Student: The target is a bacterial HTH hxlR-type domain-containing protein, with this sequence: MKMETIGCLDAATDILGDKWTPRLLRLFLNQSTVRFCQLQESAGEINPRTLSARLVKLEESGIISKQPTSATRCEYILTKKGHDLMPILEGMHAWTAKYSD

The starting design is a 94-residue minibinder: SLRREFVNITQEVRAVKDKELQDLGFFVLDLVDDFLEDGVFNFKLLYNFLKNLDREEDKRFHREIGKKIYKFLKKVDPKVAEKFRKTFEKAFNQ

Modelled complex:
Amino acid sequence: MKMETIGCLDAATDILGDKWTPRLLRLFLNQSTVRFCQLQESAGEINPRTLSARLVKLEESGIISKQPTSATRCEYILTKKGHDLMPILEGMHAWTAKYSD
Amino acid sequence: SLRREFVNITQEVRAVKDKELQDLGFFVLDLVDDFLEDGVFNFKLLYNFLKNLDREEDKRFHREIGKKIYKFLKKVDPKVAEKFRKTFEKAFNQ
């Protein structure tokens, strides 16, 4: 394995390389828009500041976009860049399903 | 109008420059919005959220918007407003 091949994963692992981010992104597979309260409910006991910091990082990385969807609501959507990460998450899920049987 | 009063609270939260604090504010607003649409307020979710606020800045912010939300809720449904108030007291006095 060449050193350049190892380094080629850094962008993805910088985004997906924590406990919470892959789990949070999977909620977007089930819903076209997602609210902060839904993410907190799905994530359970995660500290709200930690959750928000993850979402800010994902937005700054161009993975999600925060949108006002009404006068009283603000929701998150996946960007095109975020959508292109979903096959990786699907692969992680498939691997888990195969070896957790 | 009652609708405008809630919209005004939402706009105060939307104007917060700290993106993390803004997200935390929308947590509570989303619960109120769901109540206005469905007639059901998720007090368990509110309690767990408030209980897990660690920073005094975050608690102070939520006390301030909570007072405005309480005042609004009293005009809509006094029983829900009282349980909302009690949920804040329980979470912040734990």
């Amino acid at each position: 394995m060449k050193m350049e091949t190892i380094g080629c994963l850094d962008a993805a692992t910088d985004i997906l390389g924590d406990k919470w981010t892959p789990r949070l992104l999977r909620l977007f597979l089930n819903q076209s828009t997602v609210r902060f309260c839904q993410l907190q409910e799905s994530a359970g006991e995660i500290n709200p500041r930690t959750l928000s910091a993850r979402l800010v990082k994902l937005e700054e990385s161009g993975i999600i976009s925060k949108q006002p969807t009404s006068a009283t609501r603000c929701e998150y959507i996946l960007t095109k860049k975020g959508h292109d990460l979903m096959p990786i998450l699907e692969g992680m899920h498939a691997w888990t399903a195969k070896y957790s049987d | 109008s009652l609708r405008r009063e809630f919209v005004n609270i939402t706009q105060e939260v939307r104007a917060v420059k700290d993106k993390e604090l803004q997200d935390l504010g929308f947590f509570v607003l989303d619960l109120v919005d769901d109540f206005l649409e469905d007639g059901v307020f998720n007090f368990k979710l509110l309690y767990n959220f408030l209980k897990n606020l660690d920073r005094e800045e975050d608690k102070r912010f939520h006390r301030e918007i909570g007072k405005k939300i309480y005042k609004f809720l009293k005009k809509v449904d006094p029983k829900v407003a009282e349980k909302f108030r009690k949920t804040f007291e329980k979470a912040f006095n734990q």

Where do they meet?

Tutor: The binder's second helix lies across the target's Phe36, Cys37, Pro48 and Ser52, while its first helix meets the target loop at Ala71 and Thr72. The target's Arg35, Arg49, Lys66 and Arg73 add positive charge around the site. All the structures and outcomes here are computed, and none rests on an experiment.

Student: Is the binder predicted to bind better with leucine in place of its Asp58?

Tutor: No, far worse. Asp58, in the fourth helix, forms a salt bridge with the target's Arg49. Leucine cannot pair with a charge, which may explain the drop, but this variant's placement is too uncertain to interpret.

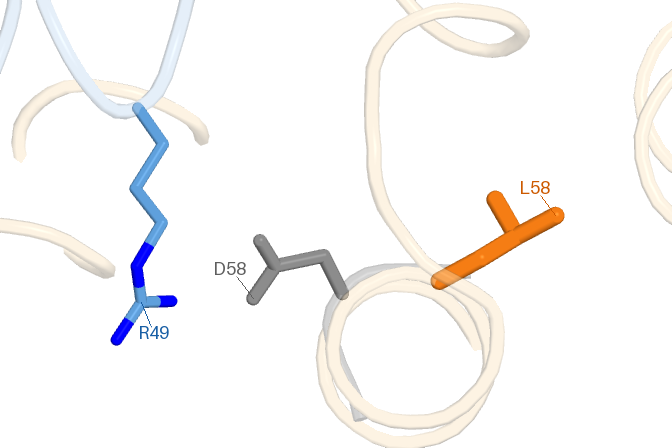
Leucine (orange) in place of binder Asp58 (gray), with the target's Arg49 in blue. The close-ups each come from a single predicted structure, whose polar contacts are dashed; the discussion ignores those that don't recur across predictions.

Student: In the model, does lysine in place of Asp38 tighten or loosen the complex?

Tutor: It tightens it greatly, and this becomes the current lead. Neither residue at this second-helix position keeps contact with the target, so the effect seems indirect. Nearby, binder Asp30 gains a hydrogen bond to the target's Cys37 backbone and binder Asp33 pairs with target Arg35, while binder Asp34 loses its bridge to target Arg73. These shifts don't clearly explain so large a gain.

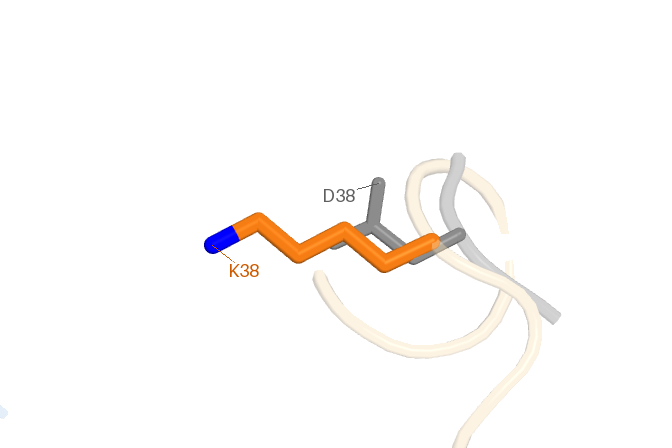
Lysine in place of binder Asp38, with no target residue near enough to draw.

Student: Is the variant with asparagine in place of Asp23 a stronger predicted binder than the current lead?

Tutor: Yes, stronger, and the edit joins Lys38. This second-helix position still rests against the target's Phe36 and hydrogen-bonds to its Ser52 and Tyr76, while the salt bridge to its Lys66 becomes a hydrogen bond. An amide can both donate and accept hydrogen bonds, and may sit beside an aromatic ring more comfortably than a charge does.

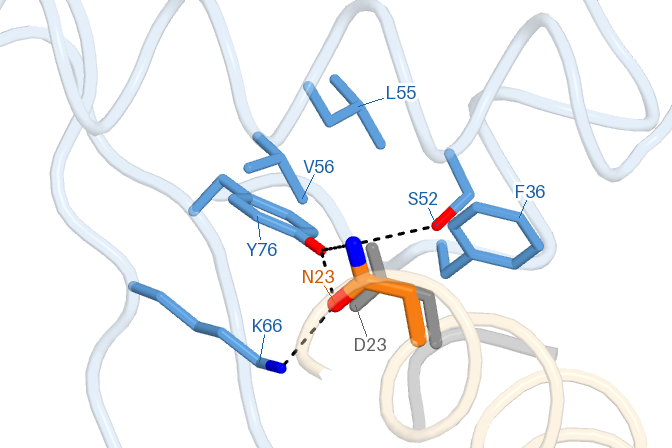
Asparagine in place of binder Asp23, among target residues including Phe36, Ser52, Lys66 and Tyr76.

Student: Gain, loss or no change from glutamine in place of Arg14?

Tutor: No real change is predicted, so arginine stays. From the first helix, it hydrogen-bonds to the target backbone at Ser70, Ala71 and Arg73. Glutamine makes no lasting contact, suggesting those bonds add little overall.

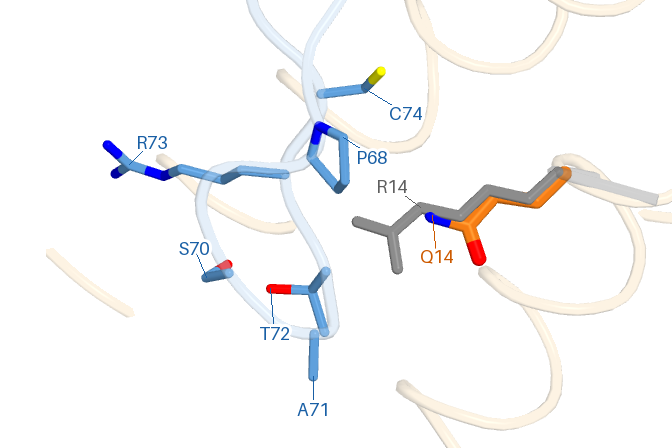
Glutamine in place of binder Arg14, beside the target's Ser70 to Cys74.

Student: How does predicted binding shift, if at all, with threonine in place of Phe6?

Tutor: It hardly shifts. Phe6, also in the first helix, leans on the target's Thr72, which the smaller threonine only grazes. The ring appears dispensable.

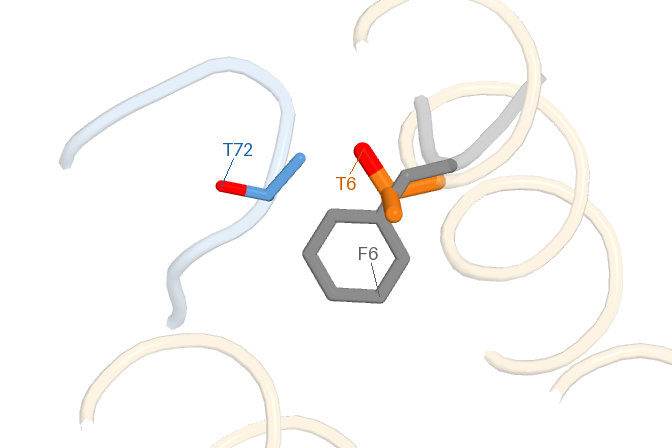
Threonine in place of binder Phe6, with the target's Thr72.

Student: How would you characterise the effect of arginine in place of Asn52?

Tutor: Neutral: predicted binding is essentially unaltered. Both residues, in the third helix, touch the target's Pro48 and hydrogen-bond through their backbone to its Asn47. Arginine adds a hydrogen bond to the target's Gly44 backbone, perhaps offset by the cost of ordering a flexible side chain.

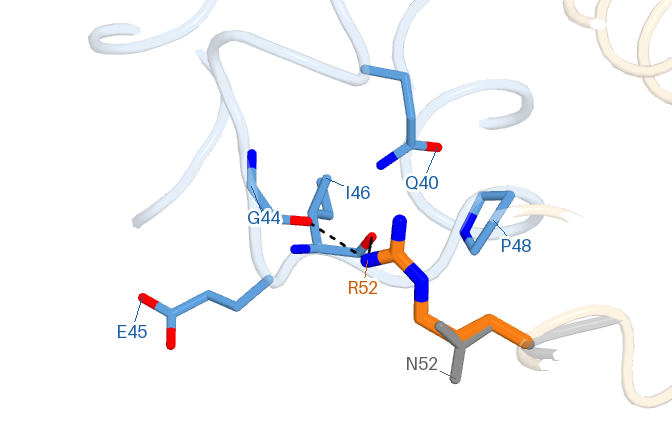
Arginine in place of binder Asn52, near target residues including Gly44 and Pro48.

Student: Is binding expected to be better with alanine in place of Asp58?

Tutor: No, far worse. The salt bridge to the target's Arg49 disappears, and binder Leu24 loses contact with target Phe36 and Ser52. Since both alanine and the larger leucine do badly, the missing charge is a likelier cause than size.

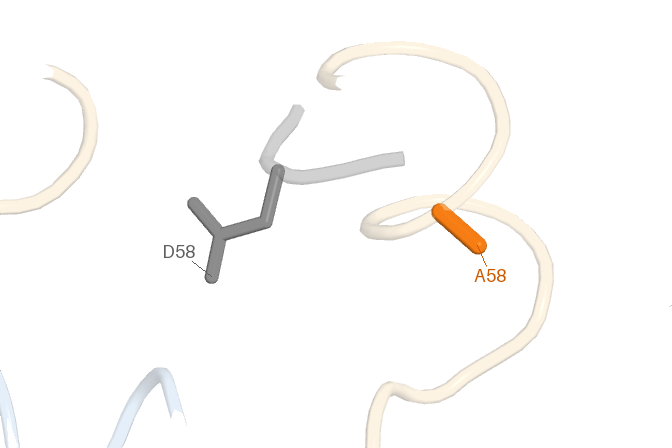
Alanine in place of binder Asp58, with the old binder overlaid on the new pose and no target residue near enough to draw.

Student: Does leucine in place of Arg14 tighten or loosen the modelled complex?

Tutor: Neither; it is about the same. Leucine gives up arginine's hydrogen bonds to the target backbone and merely brushes the target's Cys74. As with glutamine, those bonds seem expendable.

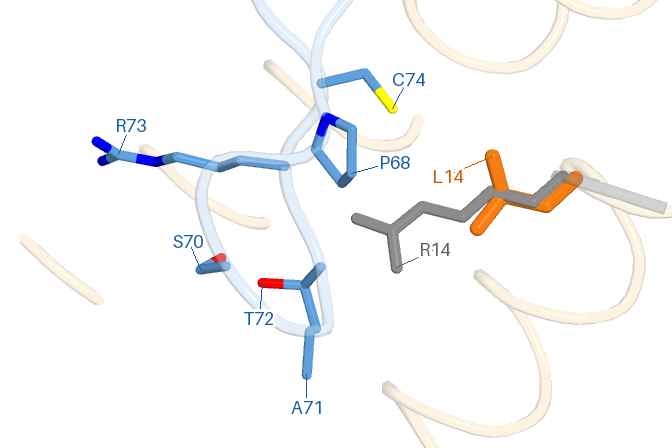
Leucine in place of binder Arg14, beside the target's Ser70 to Cys74.

Student: Does leucine in place of Phe27 make a stronger predicted binder than the current lead?

Tutor: Yes, stronger, and it is carried forward with Lys38 and Asn23. Both side chains reach from the second helix to the target's Phe36, Cys37 and Gln40. New hydrogen bonds link the binder's Asp30 backbone to target Arg35, and binder Asn42 to target Glu41, so the smaller leucine may let the surfaces settle together.

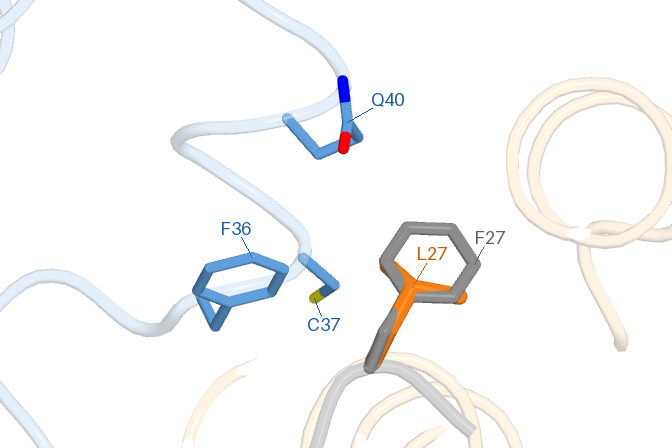
Leucine in place of binder Phe27, with the target's Phe36, Cys37 and Gln40.

Student: Is it gain, loss or no change with glutamate in place of Gln22?

Tutor: Essentially no change in the prediction. This second-helix residue trades a hydrogen bond with the target's Lys66 for a salt bridge. The added attraction may only repay the cost of drawing the charges out of water.

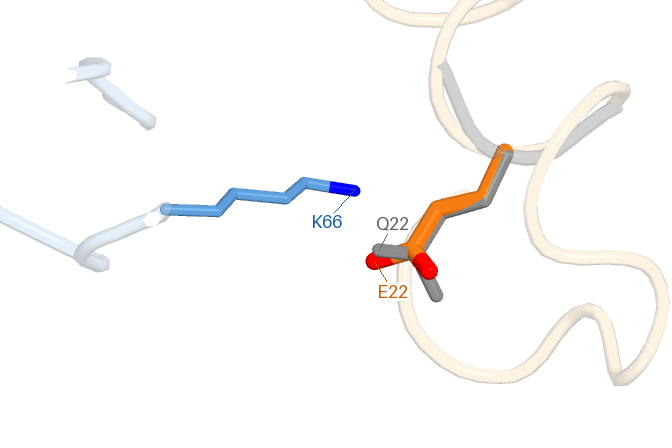
Glutamate in place of binder Gln22, with the target's Lys66.

Student: Does modelled binding shift with aspartate in place of Phe26?

Tutor: Not appreciably. Phe26, in the second helix, lies against the target's Arg73 and Cys74, whereas aspartate pairs with its Lys66. Binder Val7 and Arg14 also lose contacts with target Ala71, so gains and losses may cancel.

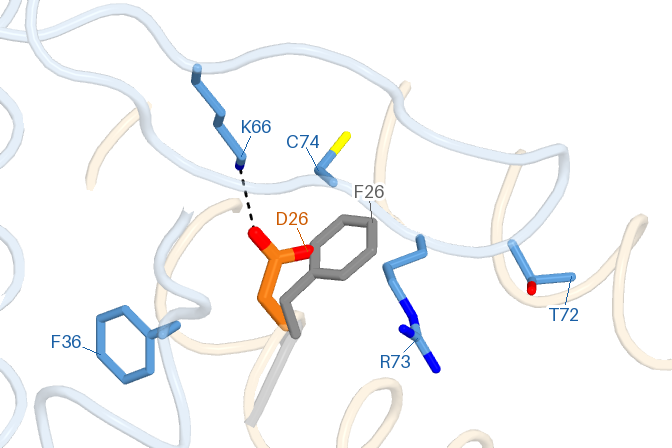
Aspartate in place of binder Phe26, near target residues including Lys66, Arg73 and Cys74.

Student: What is the predicted effect of arginine in place of Phe6?

Tutor: Neutral. Arginine still touches the target's Thr72 and adds a hydrogen bond to its backbone, but binder Asp33 loses its bond to that threonine. Position 6 seems to accept quite different chemistries.

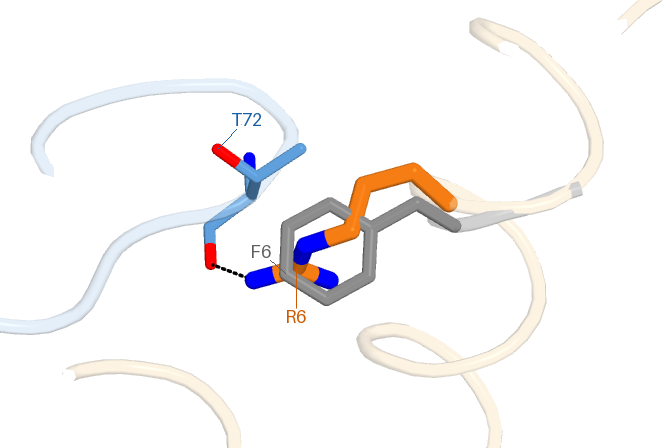
Arginine in place of binder Phe6, with the target's Thr72.

Student: Does the model show better binding with tyrosine in place of Leu24?

Tutor: No, far worse. Leu24, in the second helix, nestles among the target's Phe36, Pro48, Arg49 and Ser52. Tyrosine keeps those neighbours, but binder Asp18 loses its salt bridge to target Arg49. The bulky ring and its hydroxyl may crowd the hollow and disturb that arginine.

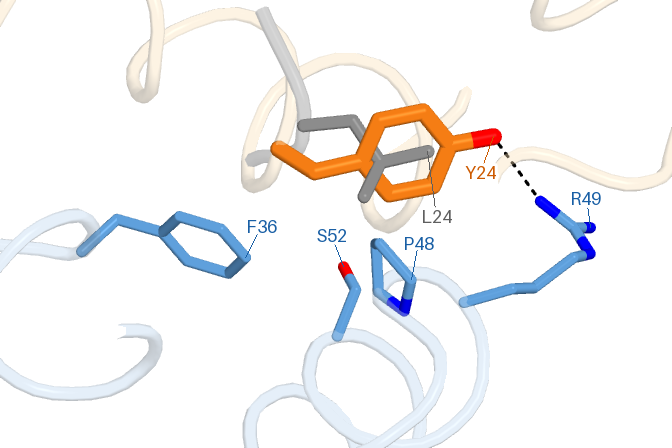
Tyrosine in place of binder Leu24, with the target's Phe36, Pro48, Arg49 and Ser52.

Student: Does isoleucine in place of Leu24 tighten or loosen the computed complex?

Tutor: Neither. Isoleucine loses touch with the target's Phe36 but keeps its Pro48, Arg49 and Ser52. It is nonpolar and leucine-sized, which fits the idea that tyrosine is too large or too polar here.

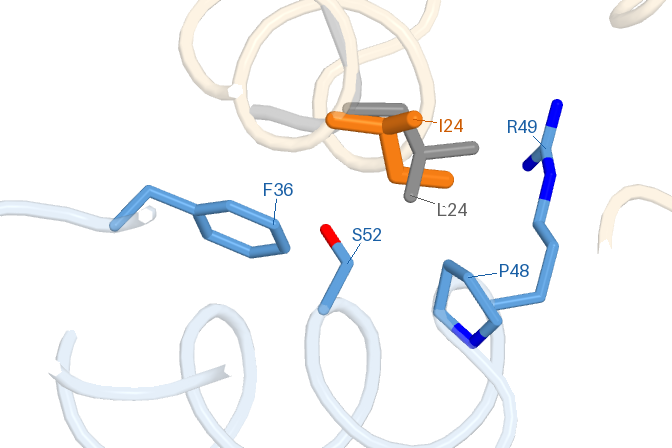
Isoleucine in place of binder Leu24, with the target's Phe36, Pro48, Arg49 and Ser52.

Student: With valine in place of Thr10, is the binder predicted to be stronger than the current lead?

Tutor: No, roughly equivalent. These similarly shaped residues both reach from the first helix to the target's Thr72, so the binder's hydroxyl here seems unimportant.

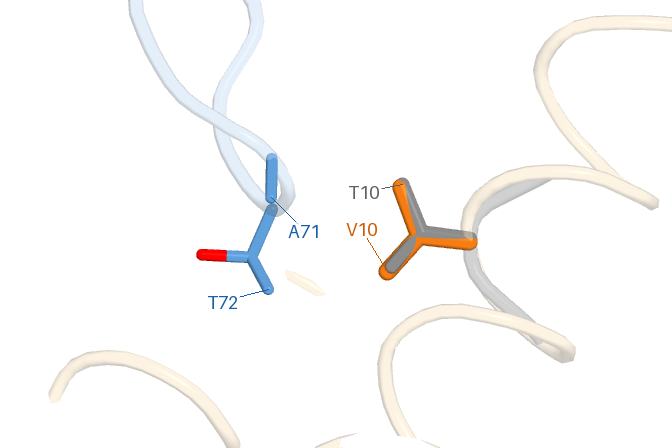
Valine in place of binder Thr10, with the target's Ala71 and Thr72.

Student: Gain, loss or no change from aspartate in place of Arg55?

Tutor: No appreciable change is predicted. Arg55, in a binder loop, touches the target's Arg49 despite their like charges. Aspartate removes that repulsion but forms no stable contact, so the relief may be balanced by lost packing.

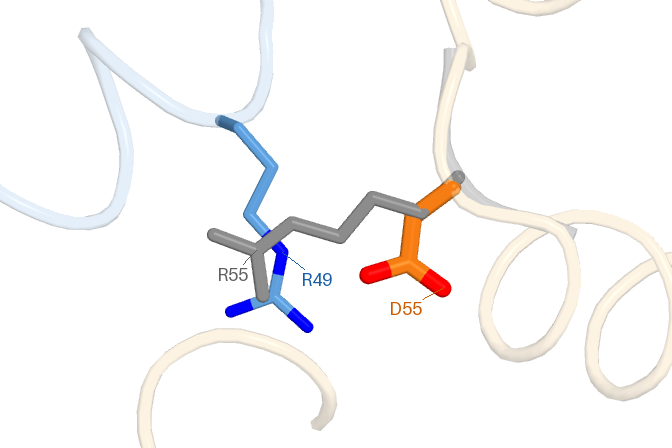
Aspartate in place of binder Arg55, with the target's Arg49.

Student: Which design comes out best overall?

Tutor: The one carrying Asn23, Leu27 and Lys38, which has a confidently modelled interface and is predicted to bind far better than the start: SLRREFVNITQEVRAVKDKELQNLGFLVLDLVDDFLEKGVFNFKLLYNFLKNLDREEDKRFHREIGKKIYKFLKKVDPKVAEKFRKTFEKAFNQ

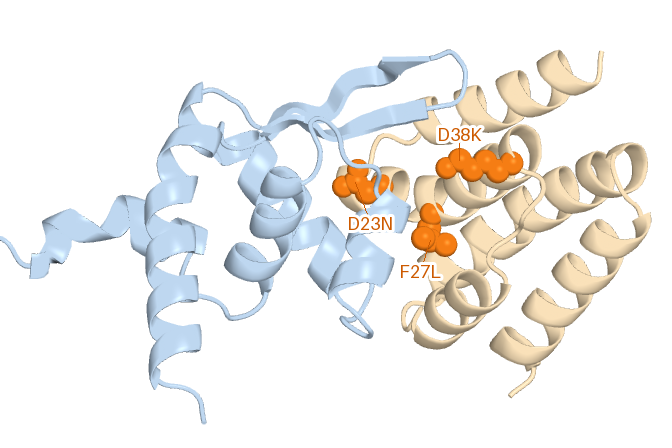
The final complex, with the target pale blue, the binder pale orange and side chains that differ from the start as orange spheres.

Student: What does this target want from a binder?

Tutor: The predictions favour medium-sized aliphatic side chains on the second helix: leucine or isoleucine at 24 and leucine at 27, around the target's Phe36 and Pro48. At 23 they prefer a neutral amide that bonds to the target's Ser52, Lys66 and Tyr76. They favour aspartate at 58, paired with target Arg49, and lysine over aspartate at 38, apparently for indirect reasons.

Binder positions 6, 10, 14, 22, 26, 52 and 55 tolerate the edits tried, and an extra hydrogen bond or salt bridge there brings no clear benefit. What the predictions warn against is a bulky tyrosine at 24, or a nonpolar residue replacing the acid at 58.